# Mutating a minibinder against a MoaD/ThiS family protein

The binder covers a hydrophobic patch of strands and loops, bordered by charged residues, on a MoaD/ThiS family protein from Micromonosporaceae. All structures and binding changes here are computed, not measured in the lab.

Target: MTVTDPTPRATAAPLTVRYFAGARAAAGRSEEVLPAGRSLDDLTTELVGRHGDRLAAVLRVASFLVDGVTCHDRQAPLPAGVTVDVLPPFAGG

Starting binder, 63 residues: SEIKELIEKLKKYVKKQIAKGYSDYKDIVMDWFEENPEFAGVLMSIMEKGLWNKLIKILEENQ

In silico complex, binder last:
Amino acid sequence: MTVTDPTPRATAAPLTVRYFAGARAAAGRSEEVLPAGRSLDDLTTELVGRHGDRLAAVLRVASFLVDGVTCHDRQAPLPAGVTVDVLPPFAGG
Amino acid sequence: SEIKELIEKLKKYVKKQIAKGYSDYKDIVMDWFEENPEFAGVLMSIMEKGLWNKLIKILEENQ
Repeated sequence: MTVTDPTPRATAAPLTVRYFAGARAAAGRSEEVLPAGRSLDDLTTELVGRHGDRLAAVLRVASFLVDGVTCHDRQAPLPAGVTVDVLPPFAGG
Repeated sequence: SEIKELIEKLKKYVKKQIAKGYSDYKDIVMDWFEENPEFAGVLMSIMEKGLWNKLIKILEENQ
């Protein structure tokens, strides 16, 4: 059985990441897409790589909503096509 | 109650922003909380209780 290796990202709906408030300022944009199959940990690592230390600081304390529901599971792969809302704390810590 | 009063404040703000041409309810609500940080604890509670989408739906249906 030969393994078909199409461009996997092209066959699965990408994740949409939306930034709000201070997270939007730190990322320098309101949204972007990532390939499917990411966990929140993977997503965080990739976004820090794209945008640098200001966003990294925000992501350490942010809340993540997956299709509007708070998600605490950082390691499970996110479903294809979901939206991840990145919400910084407003009161600080 | 405090939550009912908060929802009424959000309804008024959302109507104002929709009239200005904004259309993203989540963005509108988050901007309000940024300007009103004394309510951040209430926001955190809403999000942890899984009520964020319900809050947005209430505001959408008010239009």

Binder helix 2 lies over target F20, near target R18, R24 and D85. Helix 3 covers target L65, L87 and F90, and helix 4 meets the target loop around G68. Residues belong to the binder unless marked as the target's. Each mutant is made from, and compared with, the best design so far: the template.

## M47H, E48Y, N53S

Set against the template, this mutant is predicted to be a weaker binder. In the template, M47 rests against target L65 and L87, E48 hydrogen-bonds to target H72, and N53 to the backbone of target D67. The mutant has no reliable pose, so any of these could be involved. The starting design stays.

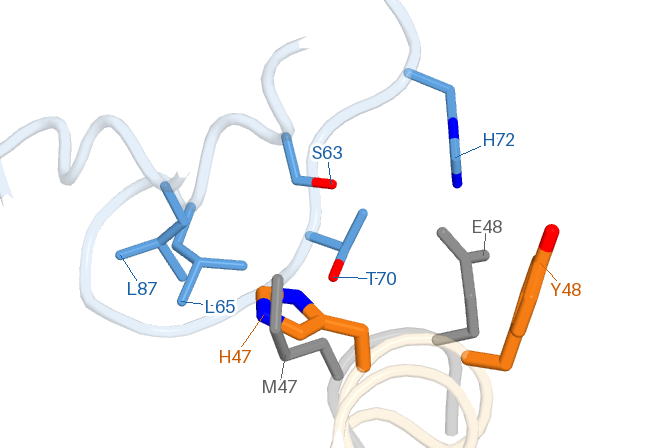
M47H and E48Y laid onto the template's pose near target L65, H72 and L87, with old side chains gray, new ones orange and target residues blue. Throughout, dashed lines are the polar contacts of just the one model drawn; some don't hold up in repeat predictions, and the text doesn't count them.

## E34W, M47Q, N53T

Predicted affinity declines from the template. E34 normally touches target A21, and tryptophan would add considerable bulk there, while Q47 would offer a polar amide to the target's leucines. The mutant cannot be placed with confidence, so both explanations are guesses.

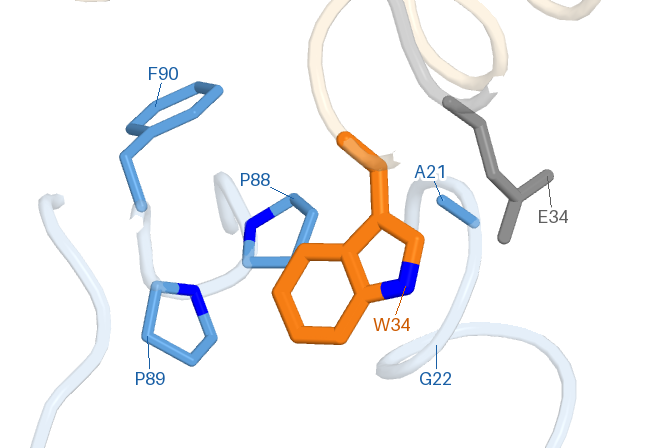
E34W near target A21, G22 and F90.

## D27E, M30V, W52Y

Grafting these onto the template greatly improves its predicted grip. D27 forms a salt bridge with target R24; the longer E27 keeps it and also reaches target R18 and F20. V30 covers target F20, L87 and F90 as methionine does, and Y52 takes over tryptophan's contacts with target L65 and G68. F33 also gains target F90.

Glutamate's reach and valine's lower flexibility may both help, but this mutant cannot separate the three mutations. It becomes the template.

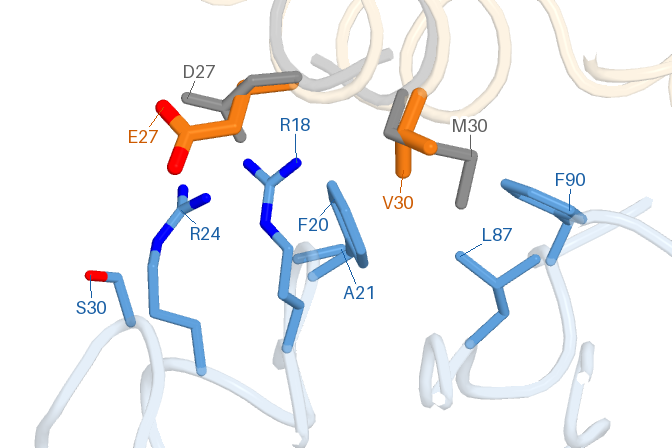
M30V and D27E with target R18, F20, R24, L87 and F90.

## L43F

The L43F mutant is predicted to bind more strongly than the template. At this helix 3 position, leucine touches only target F90, whereas phenylalanine spans target L87 and F90, probably filling the hydrophobic patch better.

Polar contacts shift too: D31 replaces E27 as the partner of target R24, and E34 gains a hydrogen bond to the backbone of target G22. L43F is carried forward.

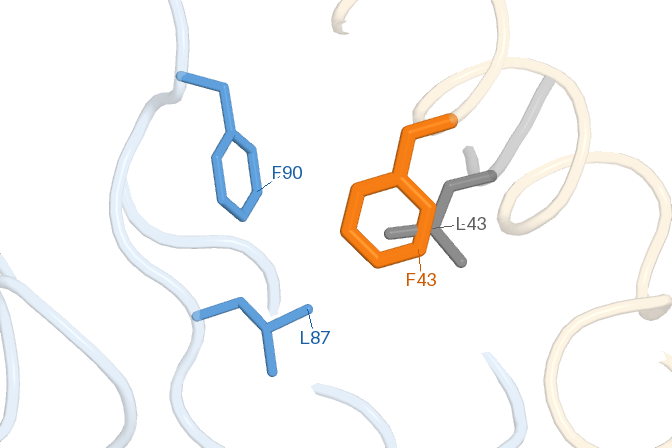
L43F beside target L87 and F90.

## I18V, A40G, M47L

Predicted affinity shows no real departure from the template. Position 18, in helix 1, has no lasting target contact either way. L47 preserves methionine's packing and the backbone hydrogen bond to target T70. G40 mostly lets go of target F90, but M44 picks it up and G41 bonds to the backbone of target A91, perhaps compensating. These mutations are not kept.

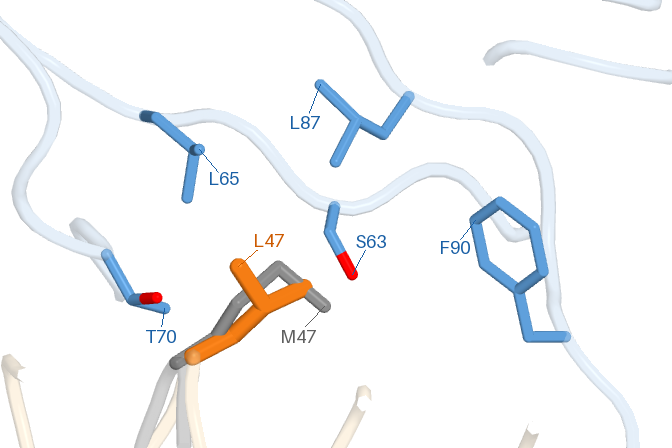
M47L with target L65, T70 and L87.

## K26E, V30I, N53L

These mutations greatly loosen the template's modelled grip. K26 lies against target F20 and pairs with target D85, so glutamate would probably turn attraction into repulsion. Leucine at 53 cannot form a side-chain hydrogen bond, and I30 adds bulk. Without a dependable pose, the blame cannot be divided.

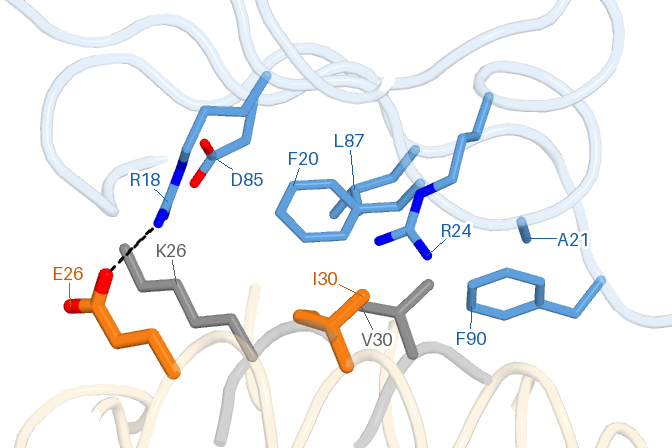
V30I and K26E near target F20, D85 and L87.

## V30I, M47K, Y52W

Set against the template, this is a far weaker predicted binder. Positions 30 and 47 both lose target L87, while W52 keeps tyrosine's partners. K47 gains a hydrogen bond to target S63, but that may not repay the cost of putting a charge against target L65.

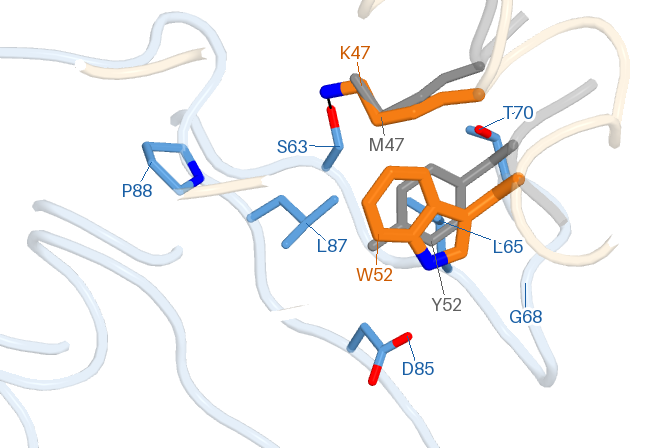
M47K and Y52W with target S63, L65, G68 and L87.

## D24G, E27R, P37A

Computed affinity falls steeply. Loop residue D24 and helix residue E27 both form salt bridges with target R18, whereas P37 only grazes target F90. Removing both acids and adding an arginine likely spoils the charge match, though no trustworthy pose confirms it.

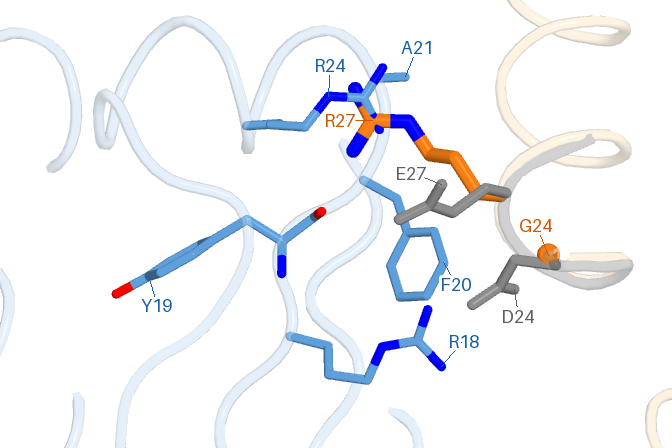
E27R and D24G laid onto the template's pose near target R18, F20 and R24.

## Y52W

Putting tryptophan back greatly loosens the template's predicted grip. Both rings contact target L65 and G68, so the local contacts don't explain it. Elsewhere, M47 loses target L87 and E34 loses its bond to target G22, suggesting that the larger ring shifts how the binder sits. This single reversal argues that Y52 contributes to the earlier triple mutant's gain.

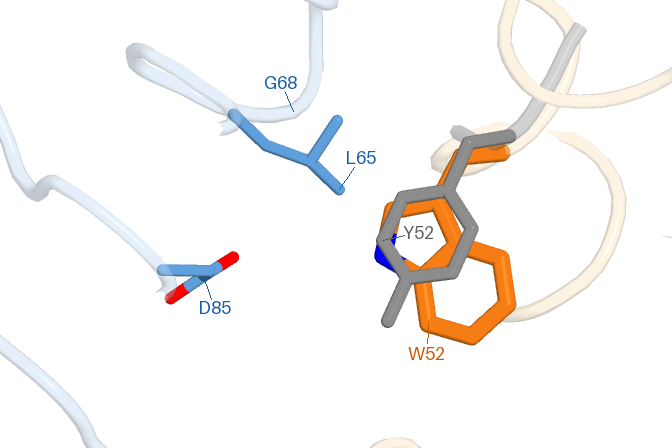
Y52W beside target L65, G68 and D85.

## D31L

The D31L mutant is predicted to bind about as well as the template. It trades a salt bridge with target R24 for packing against target A21. D24 now pairs with that arginine, and E27 leaves target R18 to contact target A21 and R24. Neighbors seem able to cover for D31. The template is unchanged.

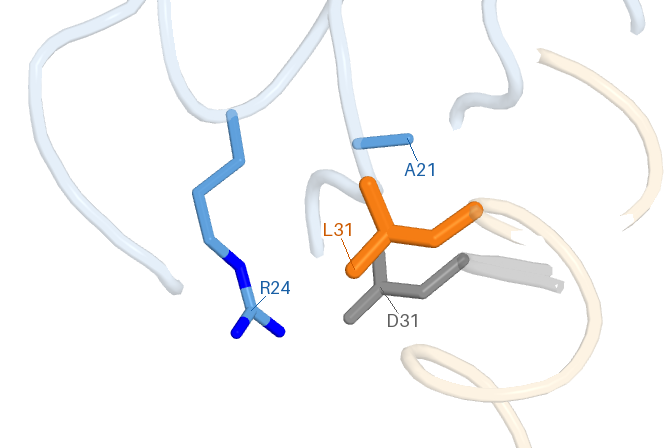
D31L with target A21 and R24.

## D31N, E34Q, F43Y

Predicted affinity drops far below the template's, and no convincing pose emerges. Two helix 2 acids become amides, and the ring facing target L87 and F90 gains a hydroxyl. Since D31L is tolerated, losing that charge alone is an unlikely cause. Burying the hydroxyl or neutralizing both acids is more plausible.

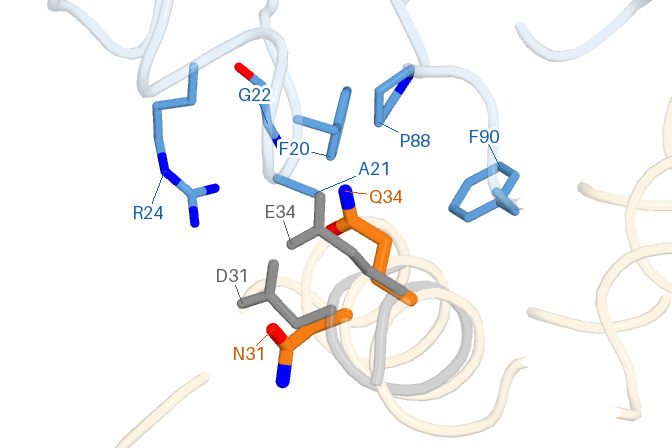
E34Q and D31N laid onto the template's pose near target A21, G22, R24 and F90.

## E48S

Grafting E48S onto the template sharply weakens its computed grip. E48, in helix 3, hydrogen-bonds to target H72, and serine is probably too short to do so. The mutant's placement is uncertain, so that mechanism is an inference, but the loss belongs to this one mutation.

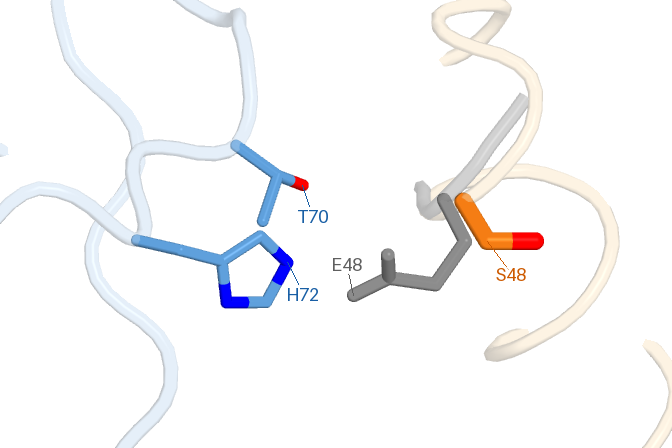
E48S laid onto the template's pose beside target T70 and H72.

## D31W, P37W, M47I

This mutant is expected to bind far more weakly than the template. Neither tryptophan settles against the target, and D31's salt bridge goes. I47 keeps target L65 but loses target L87, as does V30. Isoleucine branches closer to the backbone than the tolerated leucine and may fit less well, though the tryptophans could also contribute.

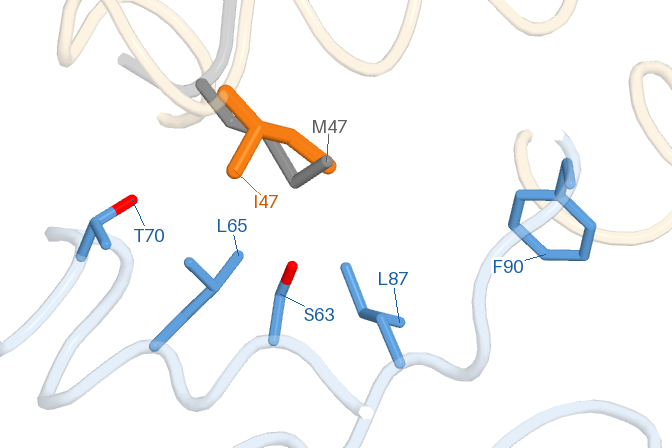
M47I with target L65, T70 and L87.

## D31I, A40L, Y52A

Modelled affinity declines sharply. I31 gives up the salt bridge and only brushes target A21, while L40 still meets target F90. A52 hardly reaches target L65 and G68, which tyrosine covers. Losing that ring is a likely cause, though it is not tested alone.

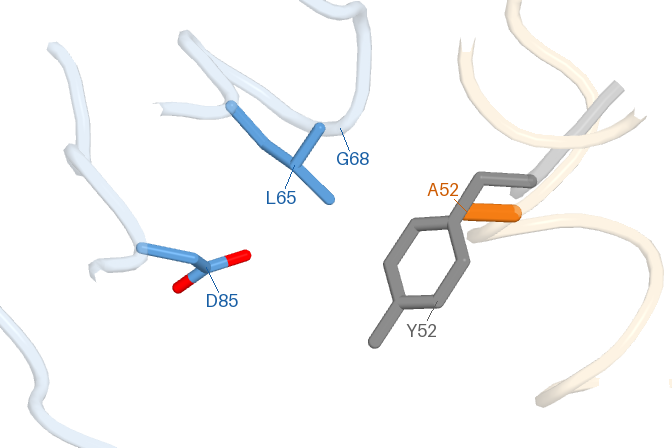
Y52A near target L65 and G68.

## E27Y, P37A, A40P

These mutations leave the template with a much looser predicted grip. Tyrosine cannot replace E27's salt bridge to target R18, and moving a proline from the loop into helix 3 may alter the backbone beside target F90. The pose is too uncertain to tell.

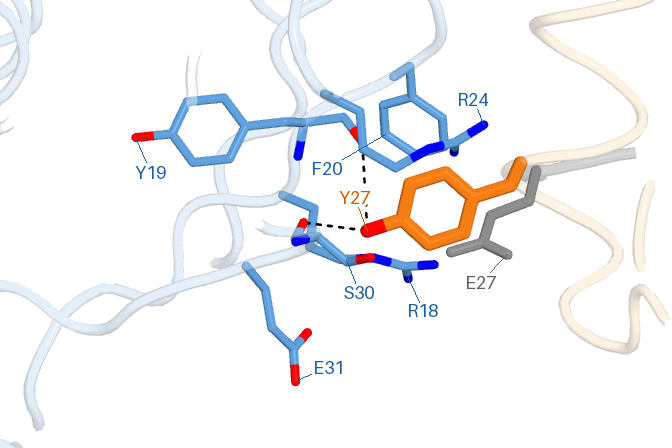
E27Y near target R18, F20 and R24.

## E27W, M47L, Y52K

Set against the template, this mutant is predicted to bind far more weakly. It has no reliable pose, but M47L is tolerated in an earlier combination. Suspicion therefore falls on losing the acid facing target R18 and swapping the ring on target L65 for a charge.

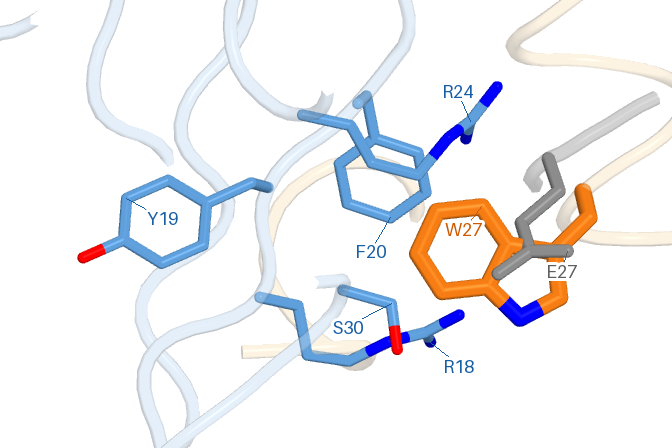
E27W laid onto the template's pose near target R18, F20 and R24.

## What this target wants

The best design carries D27E, M30V, L43F and W52Y. It has a confidently modelled interface and is predicted to bind far better than the start.

Final binder: SEIKELIEKLKKYVKKQIAKGYSDYKEIVVDWFEENPEFAGVFMSIMEKGLYNKLIKILEENQ

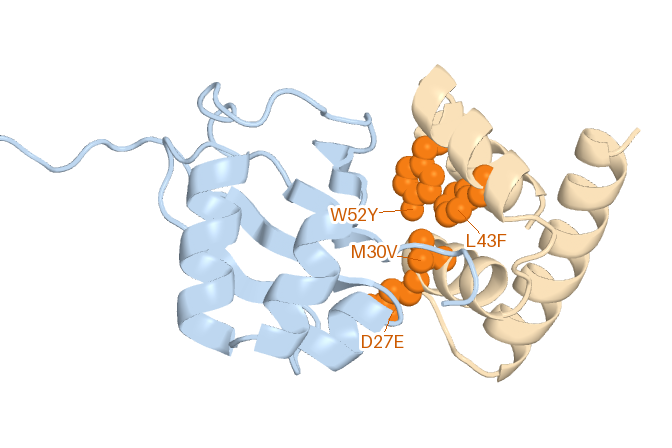
The final complex, with the target pale blue, the binder pale orange and side chains that differ from the start as orange spheres.

The predictions favor a closely fitted hydrophobic center over target F20, L65, L87 and F90: valine at 30, phenylalanine at 43, methionine or possibly leucine at 47, and tyrosine at 52. Size matters position by position, since a larger side chain helps at 43 but hurts at 52.

Around the rim, they favor acids at 24 and 27 facing target R18, lysine at 26 facing target D85, and glutamate at 48 reaching target H72. Position 31 accepts either aspartate or leucine.

Single mutations give the clearest support to F43, E48 and Y52, and argue against serine at 48 and tryptophan at 52. Combined mutations argue, less firmly, against charge reversal at 26 or 27, aromatics at 27, polar residues at 47, isoleucine at 30 or 47, and removing the ring at 52.